Tuning an antibody Fv against a Campylobacter acyl carrier protein

The surface covered on this Campylobacter acyl carrier protein was mostly helical. A short helix with charged side chains led into a glycine-containing loop, and a longer helical stretch ran from aromatic and aliphatic residues to acidic ones. All structures and binding effects here came from computation, not from experiment.

Target: MNKQEFQALLKKAGINKKELSEISGIPYPTVNAWGSRTPYPPYIDFLLKNYIKSKIYEDIKDRILEIEKISK

Starting Fv: VH: QVQLQQPGAELVKPGASVKLSCKASGYIFIFFAINWVKQRPGQGLEWIGNIFVFLGIVNYNERFKSKATLTVDTSSSTAYMQLSSLTSDDSAVYYCARSFGYLLPRVYWGQGTLVTVSA VL: EIVMTQAAPSVPVTPGESVSISCRSSKSLDDSDGSDYLYWFLQRPGQSPQLLIYRVSKRASGVPDRFSGSGSGTAFTLRISRVEAEDVGVYYCLQLYNNLFTFGAGTKLELK

Modelled complex:
Amino acid sequence: MNKQEFQALLKKAGINKKELSEISGIPYPTVNAWGSRTPYPPYIDFLLKNYIKSKIYEDIKDRILEIEKISK
Amino acid sequence: QVQLQQPGAELVKPGASVKLSCKASGYIFIFFAINWVKQRPGQGLEWIGNIFVFLGIVNYNERFKSKATLTVDTSSSTAYMQLSSLTSDDSAVYYCARSFGYLLPRVYWGQGTLVTVSA
Amino acid sequence: EIVMTQAAPSVPVTPGESVSISCRSSKSLDDSDGSDYLYWFLQRPGQSPQLLIYRVSKRASGVPDRFSGSGSGTAFTLRISRVEAEDVGVYYCLQLYNNLFTFGAGTKLELK
């Protein structure tokens, strides 16, 4: 993974590096060092892709619950 | 349908330990953090700490670092908090709460466990 | 070592009135996006806490628009217009700083 790929995933997830730190529990200085002082961890692609999926899943679930209330 | 099921009450003796459970359902357990919050009778909320299930990262409020131990069992989607060396100051309701790490727009709370420390 | 101060421990109110609840932090929250991590919770009698406002001013799902949040730096406000009987309870501010959550002591909203 390179810097451009990492930034593209952040943009797709709608978060910045500080928010990634907050979602994952990884300290911000550690996240901020990736791609310059340290390599990108192999799990970060999986983490970001699954964050995006979980966000979509929760949005869909909320819409289903709204529909069920209307259809009572 | 996110649910966090906690036992209603625990009666324990001073000096003992207790392990409180928080059973999660209705979501994918490993992608969320579990927070623990203390509330003494008639008093406010205190954040104890959290556990980020995917990476196993645990953060503690310094005031609780020697009192509480946070763990998870991913096979049962259950978070645990162990409280050690119990005193009357530990008598409180203990809540678990699910969040997207530190992002809270979809935070969900358990009903709380009332811990009573009495001789 | 953040202290979150809610100066008023209780506020009596008549239904239909508007009320503001204040929260101050001992350190500024507005480094970069720091001010985005201030939250308001309501705990009704006998219930678990409930999120009202996240990131200073954004309402949680299902929260009426008579609840609004504002502020920056060290000073934050929750406003409740046209208070209803169901708004009775204790309001807590919560902030995130250095990977730690800190609650304010709470402000109890009571009917006169």

HC and LC mark the antibody's heavy and light chains, each numbered sequentially. Each design was compared with the baseline, the best design up to that point, and its changes were kept only if it scored higher.

1. HC R106→L / LC D33→F / LC Y37→N scored below the baseline. In CDR-H3, R106 had formed salt bridges with the target's D59 and D62, which leucine cannot do. In CDR-L1, Y37 had rested against target K18 and E22, while D33 only grazed K18. The model could not place this variant reliably, and no single change could be blamed.

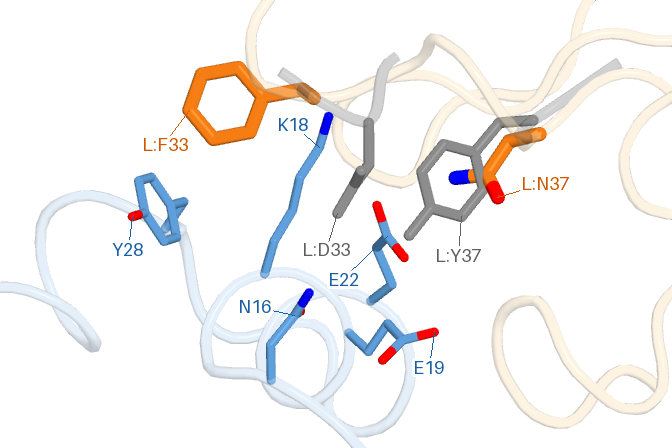
LC D33→F / Y37→N laid onto the earlier pose near target K18, E19 and E22, with old side chains gray, new ones orange and target residues blue. Only one of the repeated predictions is pictured each time, with dashes for its possible hydrogen bonds; some don't hold up in repeat predictions, and the text doesn't count them.

2. HC V53→P / HC P105→E / LC S35→R scored above the baseline and replaced it. Neither HC position (CDR-H2 and CDR-H3) steadily touched the target, before or after. In CDR-L1, arginine reached where serine had not, forming a salt bridge with target E19. HC F31 also gained target L47, while LC Y37 lost K18 and LC L96 lost E22. The new charge pair plausibly helped, but it was not tested alone.

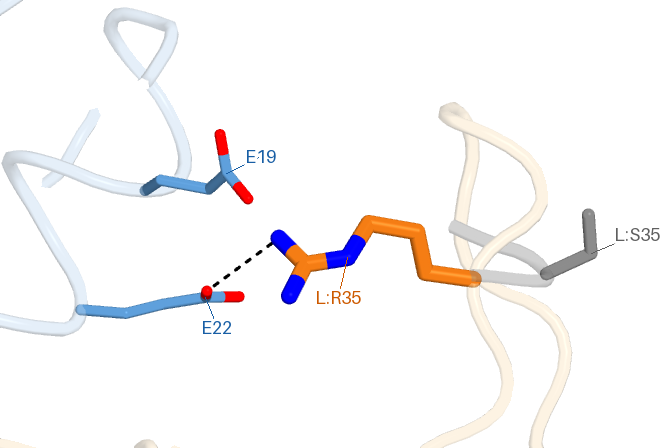
LC S35→R beside target E19 and E22.

3. With HC F31→D / HC R106→F, the design fell far below the baseline. F31, in CDR-H1, had lain against the target's F46, L47, N50 and Y51, a largely nonpolar patch ill suited to a carboxylate. Phenylalanine at 106 could not supply the salt bridges. Either loss might explain why no dependable pose emerged.

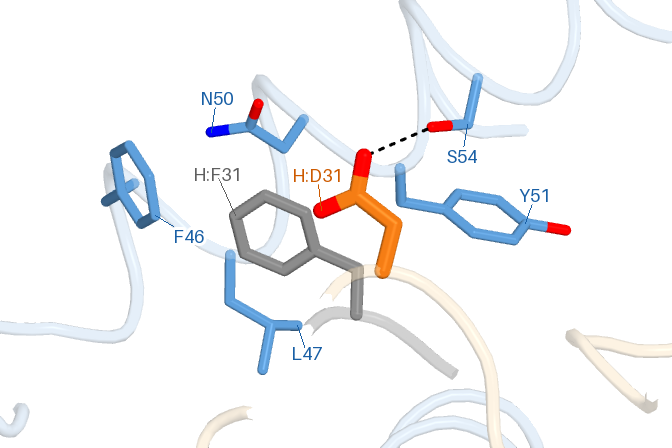
HC F31→D with target F46, L47, N50 and Y51.

4. HC F32→H / HC F52→H also scored far below the baseline. F32 in CDR-H1 had touched target S54, and F52 in CDR-H2 had covered I23, S24 and G25. Histidine is smaller and more polar, so it probably filled at least one site less well. The binding mode became uncertain.

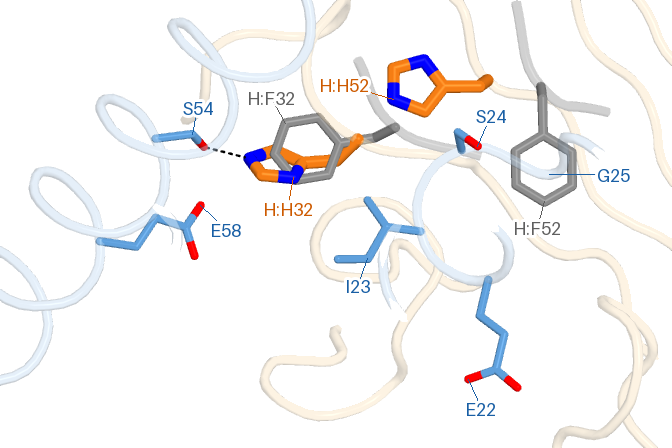
HC F32→H / F52→H around target I23, S24, G25 and S54.

5. LC N99→R alone put the design far below the baseline. This CDR-L3 asparagine had no stable contact with the target, yet the arginine variant could not be positioned with confidence. The contacts did not explain the result.

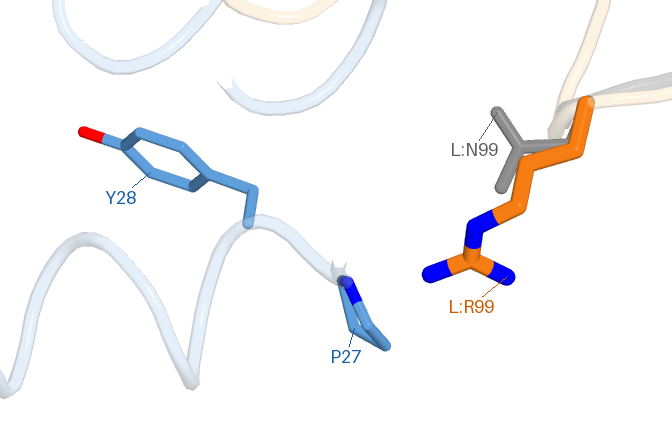
LC N99→R laid onto the earlier pose, near target P27 and Y28.

6. HC R98→S scored below the baseline. At the base of CDR-H3, arginine had paired with target E58, whereas the short, neutral serine made no lasting contact. The loop's other contacts shifted too: F100 traded target Y51 for E58, Y102 traded E22 for I15, and L103 picked up E19. The salt bridge may therefore have helped hold the whole loop in place.

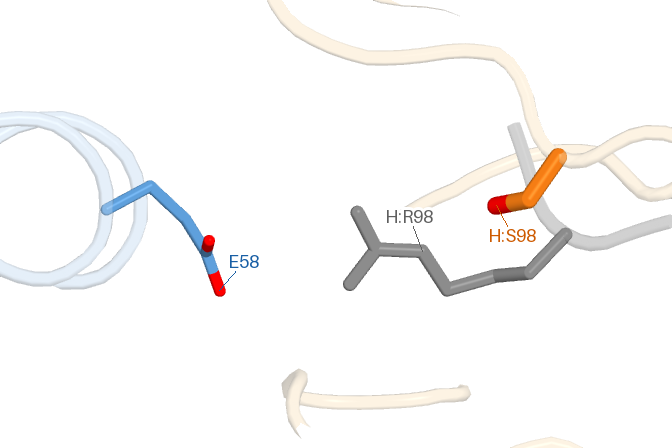
HC R98→S opposite target E58.

7. HC I57→N / LC N99→T / LC F101→Y landed far below the baseline. I57 in CDR-H2 had leaned on the target's G25 and I26, while neither CDR-L3 residue had a regular partner. With no trustworthy pose, the three effects could not be separated.

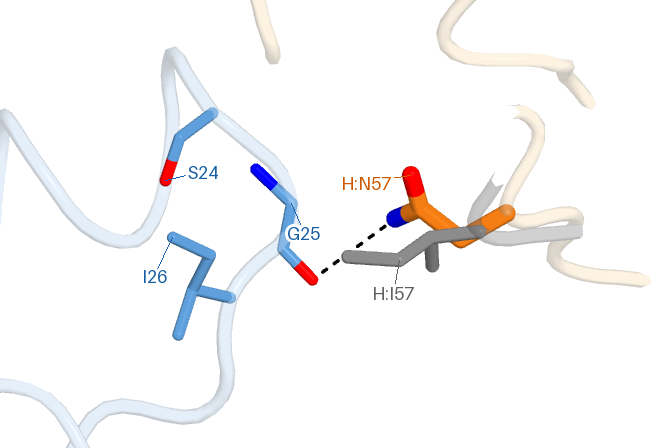
HC I57→N by target S24, G25 and I26.

8. For HC F31→I / LC R35→S, the score was far below the baseline. Isoleucine kept position 31 hydrophobic but lacked a flat ring for the target's F46 and Y51, and the return to serine gave up the arginine that had paired with E19. Both could have mattered, and the complex was poorly defined.

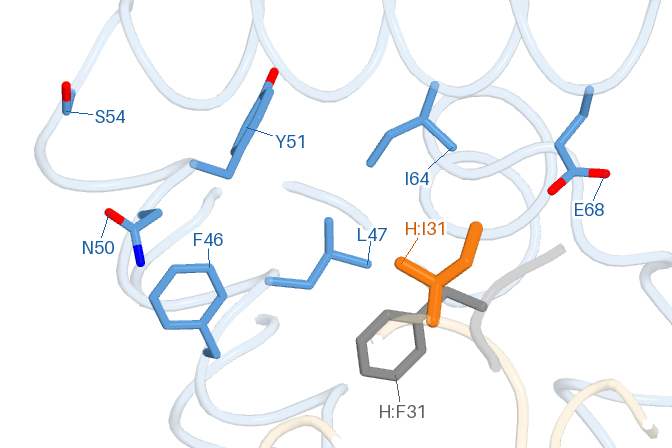
HC F31→I among target F46, L47, N50 and Y51.

9. HC F31→Y / HC R98→E came in below the baseline, with no clear binding mode. Tyrosine added a hydroxyl to the ring on the nonpolar patch, and glutamate put a negative charge where arginine had met target E58. Repulsion was a plausible cause, though the tyrosine may have contributed.

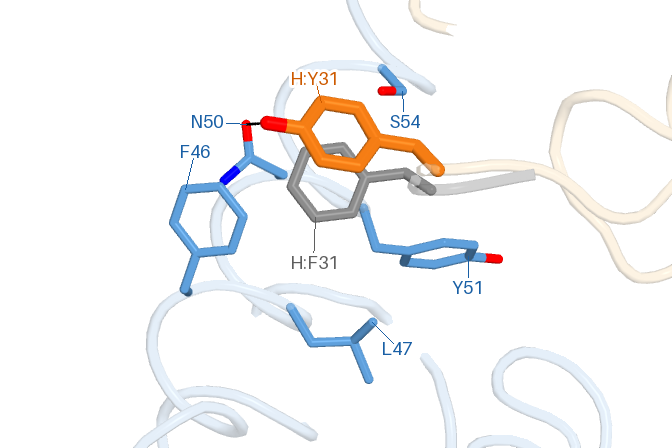
HC F31→Y facing target F46, L47, N50 and Y51.

10. HC Y102→Q / HC R106→L scored far below the baseline and yielded no reliable pose. Y102 in CDR-H3 had lain against target E22, with a hydrogen bond between their backbones. Glutamine removed the ring, while leucine again removed the charge facing D59 and D62. This was consistent with a need for R106, without proving it.

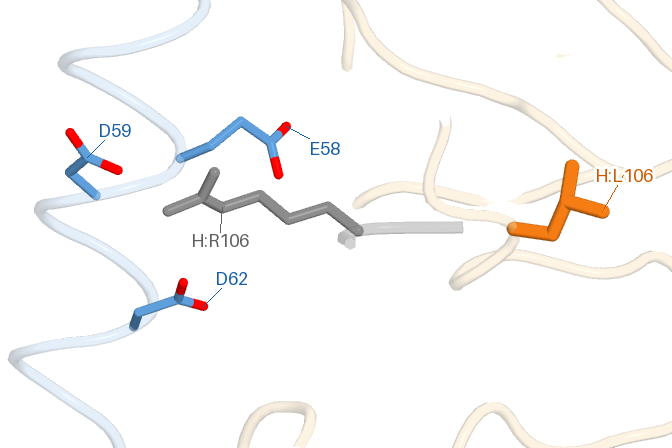
HC R106→L laid onto the earlier pose, opposite target E58, D59 and D62.

11. HC Y102→R scored above the baseline and was carried forward. Arginine stayed against target E22 and exchanged the backbone hydrogen bond for a salt bridge, which apparently outweighed sitting near the like-charged K18. Elsewhere, HC F100 gained target K55 and the HC G26 backbone bonded to K61, while HC L103 lost I23 and LC Y37 lost E22.

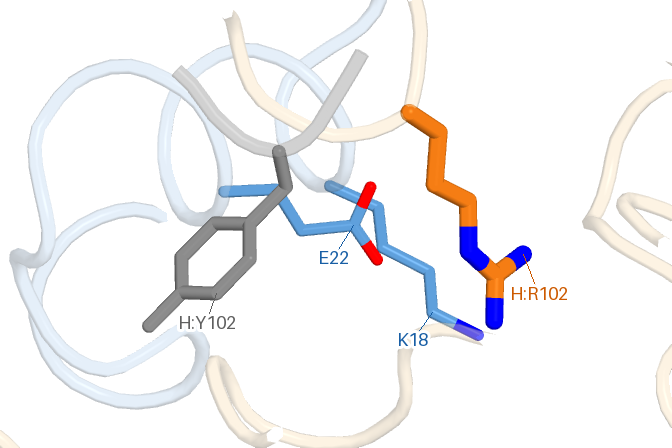
HC Y102→R near target K18 and E22, with the old binder laid onto the new pose.

12. HC F31→M / LC N99→Y ended up below the baseline. Methionine retained the target's L47, N50 and Y51 and added S54, but lost F46. Position 99 only skimmed the region around target G25 with either side chain. HC I28 gained target K53, S54 and Y57, while HC F32 lost S54 and HC F100 lost I23. A flexible chain may have been a poor substitute for the ring, although the tyrosine's share was unknown.

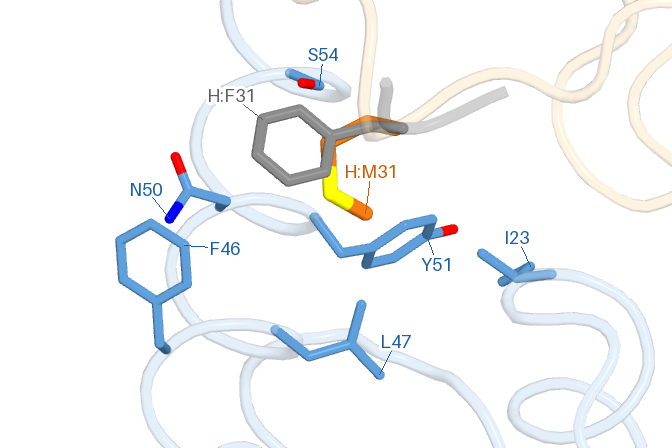
HC F31→M with target F46, L47, N50, Y51 and S54.

13. HC F31→Y / HC I57→W / LC N99→T dropped the score far below the baseline. The hydroxyl returned at 31, a bulky indole replaced the isoleucine against target G25 and I26, and threonine altered the interface's edge. Crowding was conceivable, but the pose was too uncertain to tell.

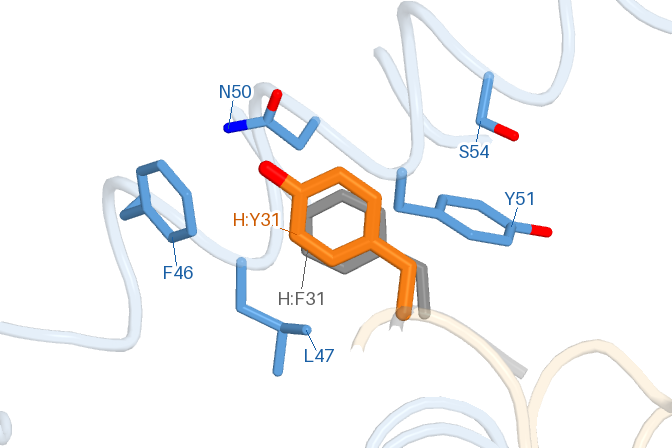
HC F31→Y next to target F46, L47, N50 and Y51.

14. HC F52→T / HC F100→K scored far below the baseline, and the model settled on no convincing arrangement. Threonine offered much less surface to the target's I23, S24 and G25. In CDR-H3, F100 had contacted I23, Y51 and K55, so lysine probably brought a charge into nonpolar surroundings beside another lysine.

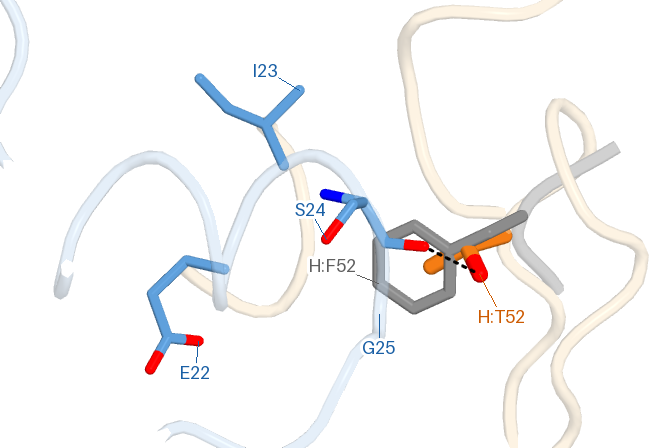
HC F52→T beside target I23, S24 and G25.

15. The single change HC F54→Y scored far below the baseline. This CDR-H2 ring still met target F46 and L47 but lost Y43. HC F31 also lost L47 and Y51, and HC F100 lost I23. The patch seemed to accommodate the extra hydroxyl poorly, unsettling the neighboring rings.

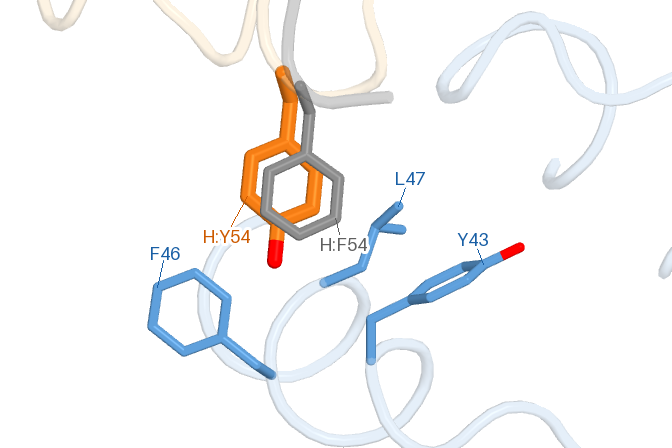
HC F54→Y against target Y43, F46 and L47.

16. HC I57→N / LC V56→A rose above the baseline and took its place. Where isoleucine had rested on target G25 and I26, asparagine hydrogen-bonded to the backbone of S24 and G25, a natural job for an amide beside a loop. LC position 56, in CDR-L2, had no steady contact either way, and HC G26 lost its bond to target K61. The asparagine was the likelier contributor, though not isolated. Design 7's drop thus probably reflected its other changes or its different background.

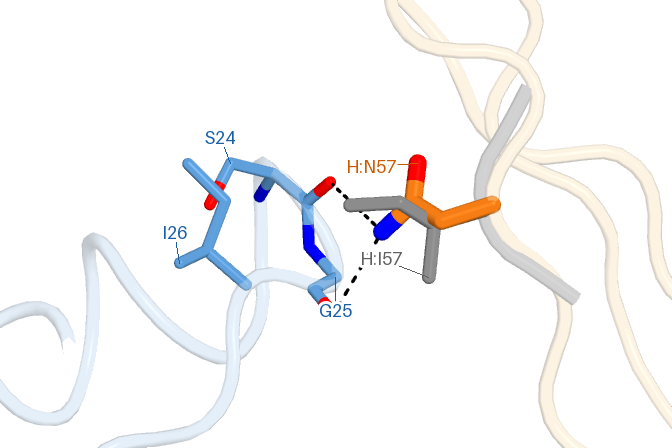
HC I57→N alongside target S24, G25 and I26.

17. HC L103→I / LC L100→P finished far below the baseline. In CDR-H3, position 103 left target K55 for I15, E19, I23 and Y51, and LC R35 regained a salt bridge with E19. However, HC F31 lost Y51, HC F100 lost I23, HC N57 lost its bond to S24, and HC E105 approached the like-charged D59. LC position 100 stayed out of contact, though proline could have distorted CDR-L3. The new contacts apparently did not repay these disruptions.

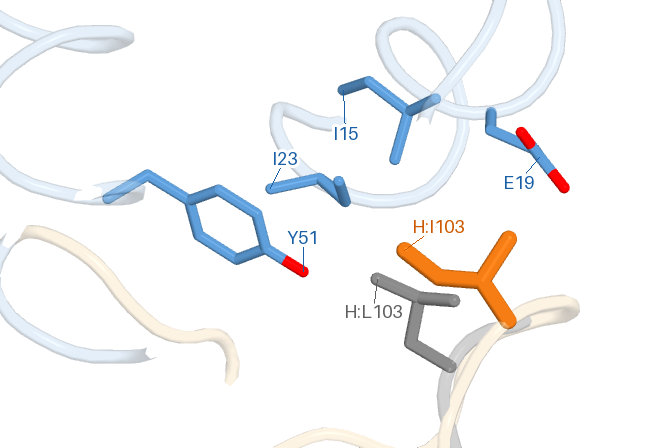
HC L103→I near target I15, E19, I23 and Y51, with the old binder laid onto the new pose.

Design 16 was the best overall, carrying HC V53→P / I57→N / Y102→R / P105→E and LC S35→R / V56→A. It scored far above the starting Fv, with moderate confidence in its predicted interface.

Final Fv: VH: QVQLQQPGAELVKPGASVKLSCKASGYIFIFFAINWVKQRPGQGLEWIGNIFPFLGNVNYNERFKSKATLTVDTSSSTAYMQLSSLTSDDSAVYYCARSFGRLLERVYWGQGTLVTVSA VL: EIVMTQAAPSVPVTPGESVSISCRSSKSLDDSDGRDYLYWFLQRPGQSPQLLIYRASKRASGVPDRFSGSGSGTAFTLRISRVEAEDVGVYYCLQLYNNLFTFGAGTKLELK

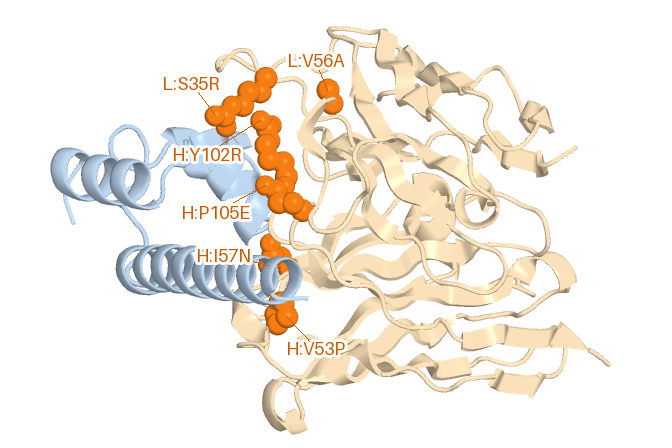
The whole final complex, with the target pale blue, the binder pale orange and side chains that differ from the start as orange spheres.

For this target, the predictions favored a nonpolar center flanked by complementary charges. HC F31 and F54 covered the target's Y43, F46, L47, N50 and Y51 between them, with HC F52 and F100 meeting I23. Phenylalanine was preferred at all four, though only position 54 was tested alone. At the target's S24–G25 loop, the best design offered a hydrogen-bonding amide, HC N57.

The target's acidic residues favored arginine: HC R98 for E58, HC R102 for E22 and, on less direct evidence, HC R106 for D59 and D62. The predictions argued against removing those charges, adding polar groups to the central rings, or placing arginine at LC 99, even though that position barely reached the target.